# Mutating a nanobody against HutD

The target was the HutD protein from Alphaproteobacteria: MTSALYLPAAERVSRPWKNGGGLTADLAIEPAGAGLDDFDWRISIARVEAAGPFSAFPGVERVMAILSGEGLSLTVGAAPPVALTPASEPHRFPADRPTDCALLGGPVTDLNVMVRRGRAEAALTRIALEPGVAETFESGPAVLLWVEGEGALEVADLSLRPAPLDAVRCDGPARWRLRADGPVLAWLAAVS

The starting nanobody, numbered sequentially rather than by an antibody scheme: QWQLVESGGGLVQAGGSLRLSCTASGFTVSTYDMGWYRQTAGNEREWVAAIFSSGKTTYADSVKGRFTISRDNAKNTVYLQMNSLKPEDTAVYYCAAWIHDDDSGFGGPDYWGQGTPVTVSS

The two are predicted to dock like this:
Amino acid sequence: MTSALYLPAAERVSRPWKNGGGLTADLAIEPAGAGLDDFDWRISIARVEAAGPFSAFPGVERVMAILSGEGLSLTVGAAPPVALTPASEPHRFPADRPTDCALLGGPVTDLNVMVRRGRAEAALTRIALEPGVAETFESGPAVLLWVEGEGALEVADLSLRPAPLDAVRCDGPARWRLRADGPVLAWLAAVS
Amino acid sequence: QWQLVESGGGLVQAGGSLRLSCTASGFTVSTYDMGWYRQTAGNEREWVAAIFSSGKTTYADSVKGRFTISRDNAKNTVYLQMNSLKPEDTAVYYCAAWIHDDDSGFGGPDYWGQGTPVTVSS
């Protein structure tokens, strides 16, 4: 039986970027205590407050989903710009190329999964539930982020009524049960 | 062992000023990134200001133009000068330090002070 770790938003601590363009808070990192050069994977929430470059991470693939705001435009290396909004599918890009960001409007909050090539794989799946819907599914190791909505979340020995941006981490196979009282938005970050 | 000790909190009228101090022991404040956070009951610790080892400073939007972070290397102390205080600045203020260098905001602070309460009355 896989145990689940509750990651309440209220205990999360953001750190400012040195360029002044935003803030990042980590949800999970593996292995525990890993630094920038030796993490296998990292899941974080960032608030992008100004146009500017993102940091580069050697050997890392990054998968990004927009949680709130009007969106942003990414330019990765020599590739054409890509516009990302809350309605967009998750966007995977090499995090070790120069990456510039422009805001399509005001500040944007995004969800990031970073994986080091050859060490881990990642997927982001959007979970959107209409009021009154319940959904049960299974996963391997994953972090579920409850973005918004009134409802309940059950996994392993946890039973929660999550606040916005609460998360739960499981390090092994898990069976998730979500129930929407009102409209619910969540994201599942699967890492392997 | 690293310690951070805050002082200078208290009760102040709206529009007033207060200077918080954070004295470090076990390390040199100019070697690492330092910052101030604040917290109200039931909420996350909110970042307020940072002074990086380079000397560069950055501020949360809610305090820009009113708060100034600085350091005095001879006293091994970081300051937060808070001017034009508002009731919404009422919080417990924490000094924090990061031991790893990170342009992307990787990780939270490695060390925290005990906190110093600030109350801004109308």

Every structure and every change in binding described here was computed, not measured.

## 1. D103K+F106E+G107R

The model said D103K+F106E+G107R weakened the interface, so the start remained the running best. In the binder's CDR3, Phe106 had packed against target Ile29, Ala34, Gly35, Leu36 and Arg42, while the Gly107 backbone hydrogen-bonded to target Asp26. Binder Asp103 had only grazed the surface. The variant gave no reliable pose, but putting a carboxylate against that partly nonpolar patch was plausibly costly.

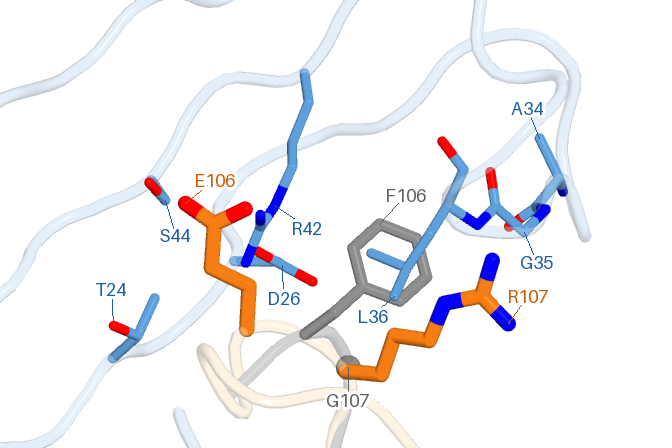
F106E and G107R laid onto the earlier pose, with old side chains gray, new ones orange and target residues, including Asp26, Leu36 and Arg42, blue. Each close-up shows one of several predicted models, with close polar atoms joined by dashes; the discussion ignores those that don't recur across predictions.

## 2. T58N+D103L+F106V

Relative to the running best, T58N+D103L+F106V seemed to disfavor complex formation in the prediction. Binder Thr58, in CDR2, and Asp103 had made only glancing contacts, which cast suspicion on position 106. Valine is hydrophobic but may have been too short to reach the target, although no trustworthy pose was available to check this.

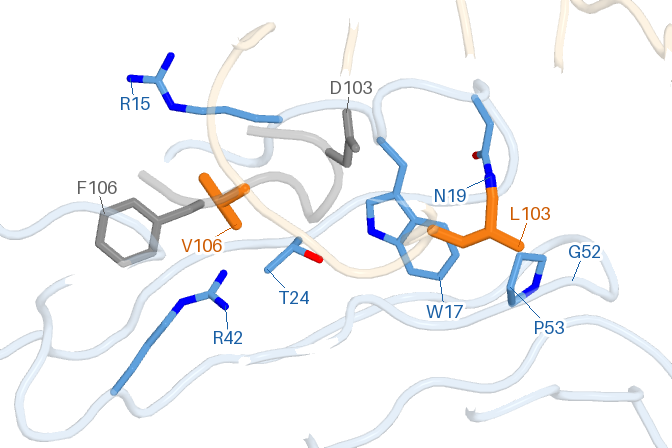
F106V and D103L, with target Arg15, Trp17, Thr24 and Arg42.

## 3. W98Y+S104W+G105E

With W98Y+S104W+G105E, modelled binding dropped. Binder Trp98, in CDR3, had rested on target Arg15 and Pro16, and the Ser104 backbone had hydrogen-bonded to target Thr24 and Ser55. Tyrosine offers less packing surface than tryptophan, while an indole at 104 and a side chain in place of the lightly touching Gly105 could have distorted the loop.

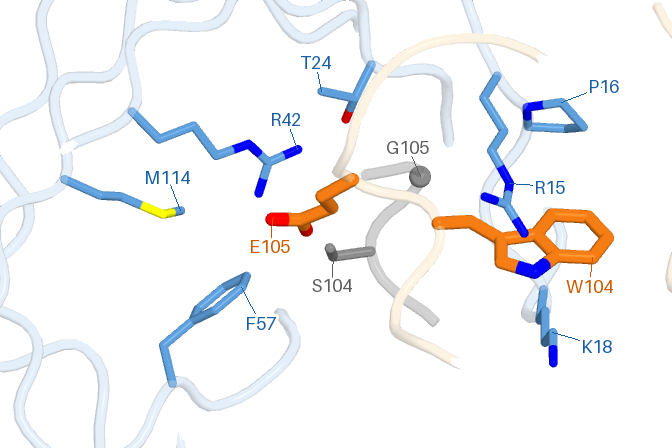
S104W and G105E laid onto the earlier pose, with target Arg15, Thr24, Arg42 and Phe57.

## 4. K56L+F106L+G107N

In silico, K56L+F106L+G107N was expected to lower affinity sharply. Binder Lys56, in CDR2, had hydrogen-bonded to the backbone of target Lys18, which a leucine side chain cannot do. Asparagine at 107 may also have restricted the backbone that met target Asp26, whereas leucine at least kept position 106 hydrophobic. Without a dependable pose, the loss could not be divided among the three.

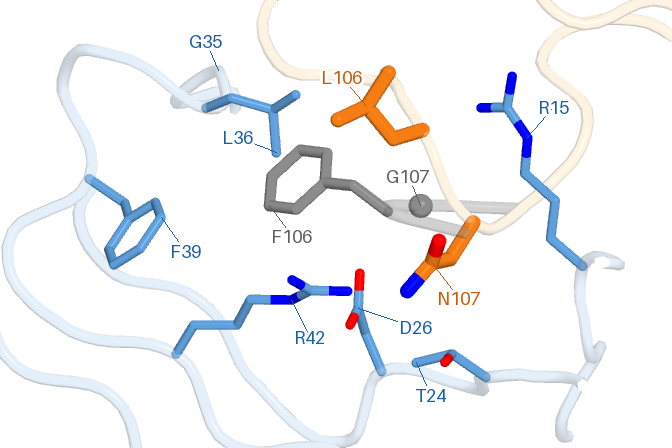
F106L and G107N superposed on the earlier pose, with target Arg15, Asp26, Leu36 and Arg42.

## 5. W98E+G107K

W98E+G107K probably bound worse than the running best, according to the model. The charges looked complementary, since binder position 98 lay against target Arg15 and position 107 against target Asp26. Yet no convincing complex emerged, suggesting that opposite charges could not replace the broad face of tryptophan, the backbone freedom of glycine, or both.

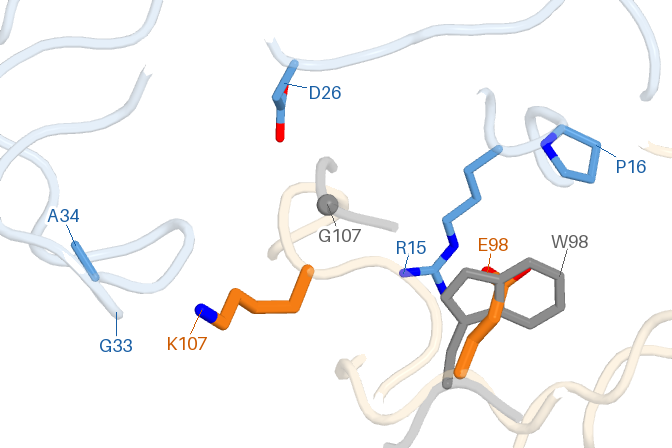
G107K and W98E laid onto the earlier pose, with target Arg15, Pro16 and Asp26.

## 6. T58Y+F106G+P109L

The model indicated a weaker interface for T58Y+F106G+P109L. Glycine at binder position 106 removed the whole side chain that had lain against target Leu36 and its neighbors, a likely penalty. The variant also replaced binder Pro109, which had sat on target Val13, and enlarged the peripheral Thr58. Their contributions remained unresolved.

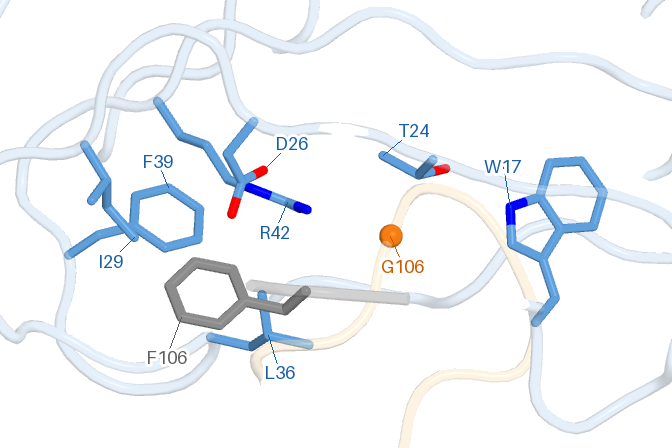
F106G, with target Thr24, Ile29, Leu36 and Arg42.

## 7. S104Y+G105Q

Against the running best, still the starting design, S104Y+G105Q was predicted to disfavor complex formation. As in variant 3, an aromatic ring at binder position 104 came with the loss of Gly105, and the pose was uncertain. Either mutation might have disturbed the backbone hydrogen bonds to target Thr24 and Ser55.

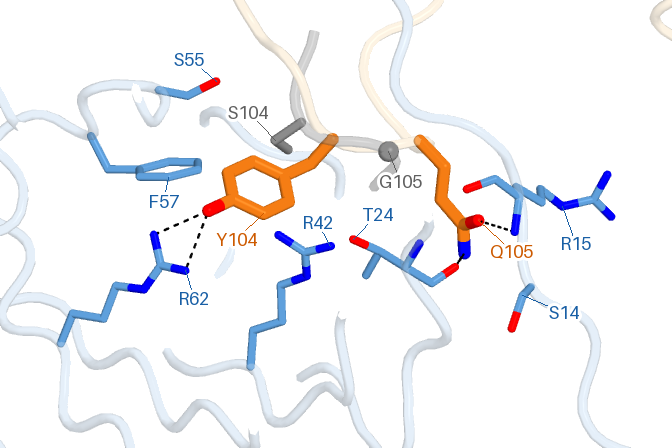
S104Y and G105Q, with target Thr24, Ser55, Phe57 and Arg62.

## 8. H100S+S104E+F106L

With H100S+S104E+F106L, predicted binding rose greatly, and this variant became the running best. Binder Glu104 kept serine's backbone hydrogen bonds and added one to target Trp17. Its longer side chain packed against target Trp17, Phe54 and Ser55, hydrogen-bonded to the Ser55 backbone and formed a salt bridge with target Arg62.

Binder Leu106 retained the backbone bond to target Arg15 and the contact with Leu36, but traded phenylalanine's other partners for target Thr24, Phe57 and Met114, a good setting for an aliphatic side chain. Binder Ser100, also in CDR3, kept histidine's backbone bond to target Arg15 and added one from its side chain. Elsewhere, binder Asp102 gained a hydrogen bond to target Ser55, and the Gly107 backbone gained one to target Arg15.

Glu104 offered the richest explanation, but no mutation was tested alone. F106L had also appeared in variant 4, so that loss probably reflected the mutations accompanying it.

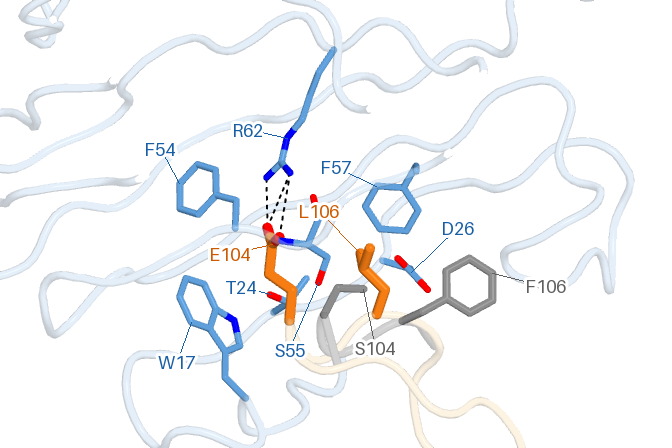
F106L and S104E, with target Trp17, Phe54, Ser55, Phe57 and Arg62.

## 9. W98K+E104D

In silico, W98K+E104D lowered the expected affinity substantially. Aspartate kept the charge at binder position 104 but, being one methylene shorter, may not have reached target Arg62 and Ser55 together. Lysine at 98 meanwhile replaced aromatic packing with a positive charge beside target Arg15. No pose was firm enough to distinguish these explanations.

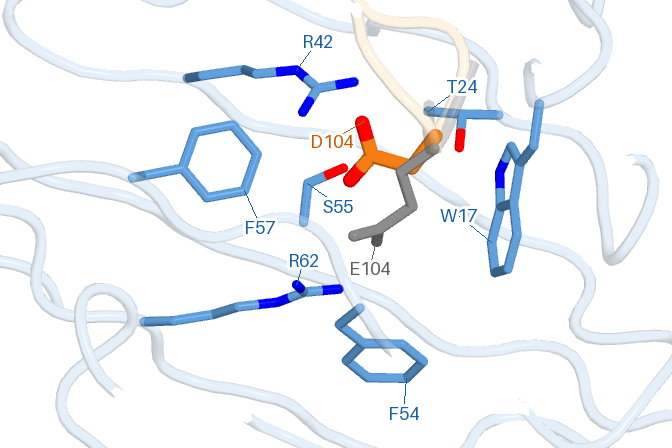
E104D, with target Trp17, Phe54, Ser55 and Arg62.

## 10. A50L+T58A+W98R

A50L+T58A+W98R was predicted to bind far worse than the running best. All three binder positions bordered target Pro16: Thr58 and Trp98 packed against it, and Ala50 in CDR2 brushed it. Proline rings sit well against aromatic faces, so losing the indole was a plausible cause, perhaps compounded by crowding at 50 and lost contact at 58.

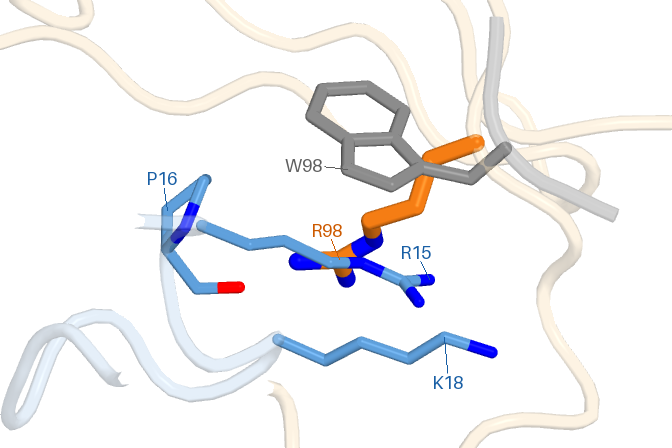
W98R laid onto the earlier pose, with target Arg15, Pro16 and Lys18.

## 11. D103G+E104R+L106F

The model said D103G+E104R+L106F weakened the interface severely. Arginine reversed the charge of the binder residue that had paired with target Arg62, presumably turning attraction into repulsion. Glycine at 103 might have loosened a backbone that had been hydrogen-bonded to that of target Lys18. Given those changes, the result said little about phenylalanine versus leucine at 106.

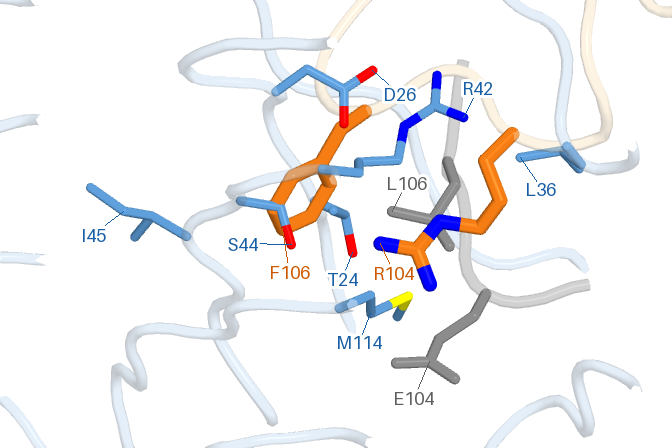
E104R and L106F superposed on the earlier pose, with target Thr24, Leu36, Arg42 and Met114.

## 12. F52E+W98Y+D103Y

Relative to the running best, F52E+W98Y+D103Y seemed to strongly disfavor the computed complex. Binder Phe52, in CDR2, had covered target Trp17 and Lys18, and Trp98 the preceding Arg15 and Pro16. Removing one aromatic side chain and shrinking the other probably eroded packing along this target loop. The effect of tyrosine at binder position 103 was unclear, as the variant could not be placed reliably.

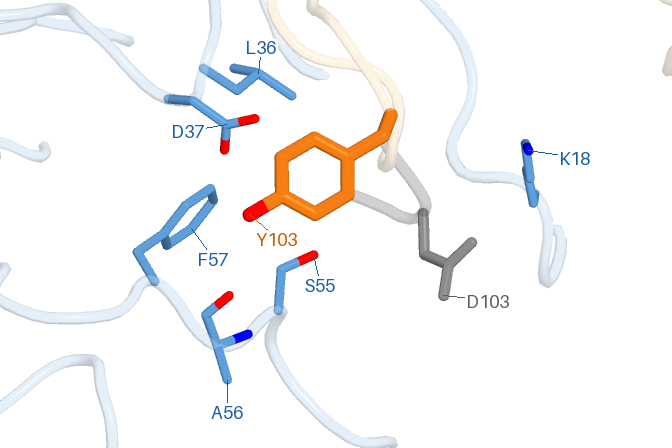
D103Y laid onto the earlier pose, with target Lys18, Leu36, Ser55 and Phe57.

## 13. G107T+G108Y

With G107T+G108Y, binding fell steeply in the model. The backbone of binder Gly107 had hydrogen-bonded to both target Arg15 and Asp26, while Gly108 skimmed the same pair. The loss suggested that this stretch of CDR3 needed glycine's small size or unusual backbone angles at one or both positions.

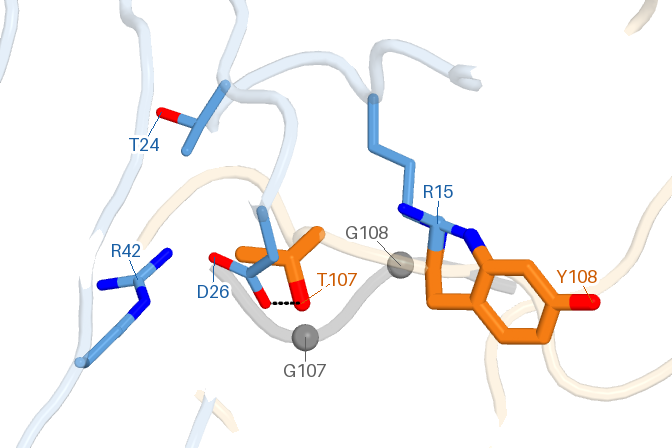
G107T and G108Y, with target Arg15, Thr24, Asp26 and Arg42.

## 14. D101Y+D102N+G107K

In silico, D101Y+D102N+G107K was expected to reduce affinity greatly. Binder Asp101 had formed a salt bridge with target Lys18, and Asp102 had contacted target Leu36 and Ser55. Both charges disappeared, but so did binder Gly107, whose replacement had accompanied a loss every time. With no settled pose, the salt bridge could not be singled out.

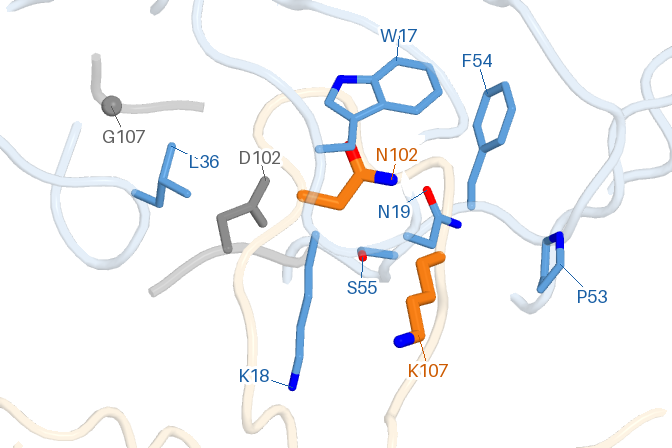
D102N and G107K, with target Trp17, Lys18, Leu36 and Ser55.

## 15. S100E+P109V

S100E+P109V was predicted to bind far better than the running best, and replaced it. The contacts did not readily explain why. Binder Glu100 gave up serine's hydrogen bonds to target Arg15 and found no consistent partner, while Val109 only brushed target Val13 and Arg15, where proline had packed against Val13. The salt bridges from binder Asp33 to target Arg15 and Lys18 also vanished, as did that from binder Asp101 to Lys18.

The visible gain was a backbone hydrogen bond from binder Gly108 to target Arg15. Removing the neighboring proline may have let CDR3 settle more comfortably, but neither mutation was isolated.

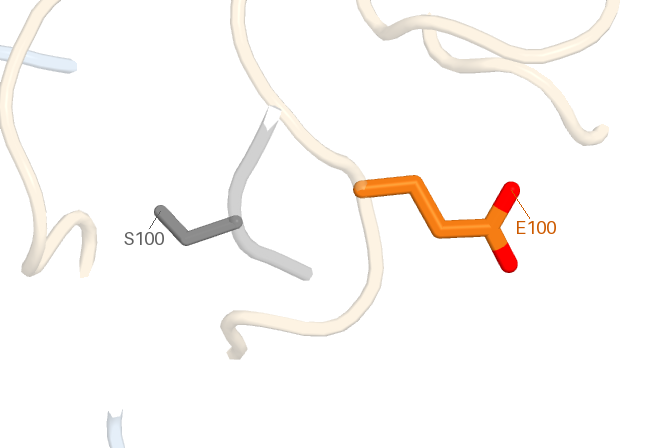
S100E, with the old binder laid onto the new pose and no target residue near enough to draw.

## The best design and what the predictions favored

Variant 15 was the best overall. It carried H100E+S104E+F106L+P109V relative to the start, ranked far above it and had a confidently predicted interface.

Its sequence: QWQLVESGGGLVQAGGSLRLSCTASGFTVSTYDMGWYRQTAGNEREWVAAIFSSGKTTYADSVKGRFTISRDNAKNTVYLQMNSLKPEDTAVYYCAAWIEDDDEGLGGVDYWGQGTPVTVSS

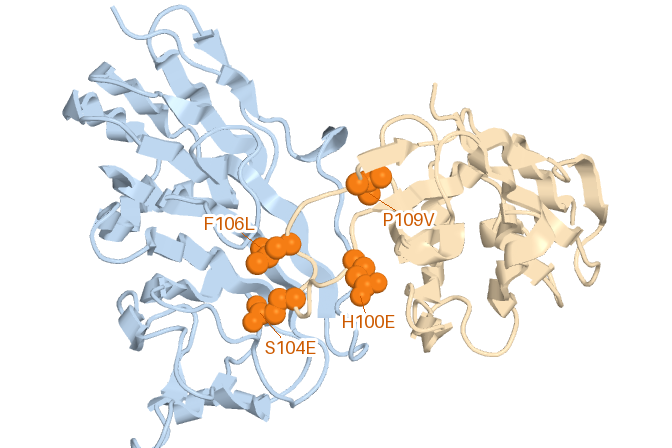
The whole final complex, with the target pale blue, the binder pale orange and side chains that differ from the start as orange spheres.

The predictions favored a CDR3 with glutamate at 104, long enough to lie against target Trp17 and Phe54 and pair with Arg62, and leucine at 106, among target Thr24, Leu36, Phe57 and Met114. They favored keeping binder glycines 105, 107 and 108, the last two offering backbone hydrogen bonds to target Asp26 and Arg15, respectively. Aromatic side chains at binder positions 52 and 98 covered the target loop from Arg15 to Lys18, and binder Lys56 bonded to its backbone. The framework added Tyr37 and Trp112 on target Val13, Trp47 on target Pro16 and Leu23, and Glu44 on target Ala10, although none of these was varied.

The changes to avoid, on these predictions, were replacing binder Trp98, adding side chains to those glycines, putting an aromatic residue, arginine or aspartate at 104, and making 106 small or acidic. Each came with other mutations, so these remained inferences from combinations. Salt bridges to target Arg15 and Lys18 appeared dispensable: the best design held that loop through aromatic packing and hydrogen bonds involving the backbone.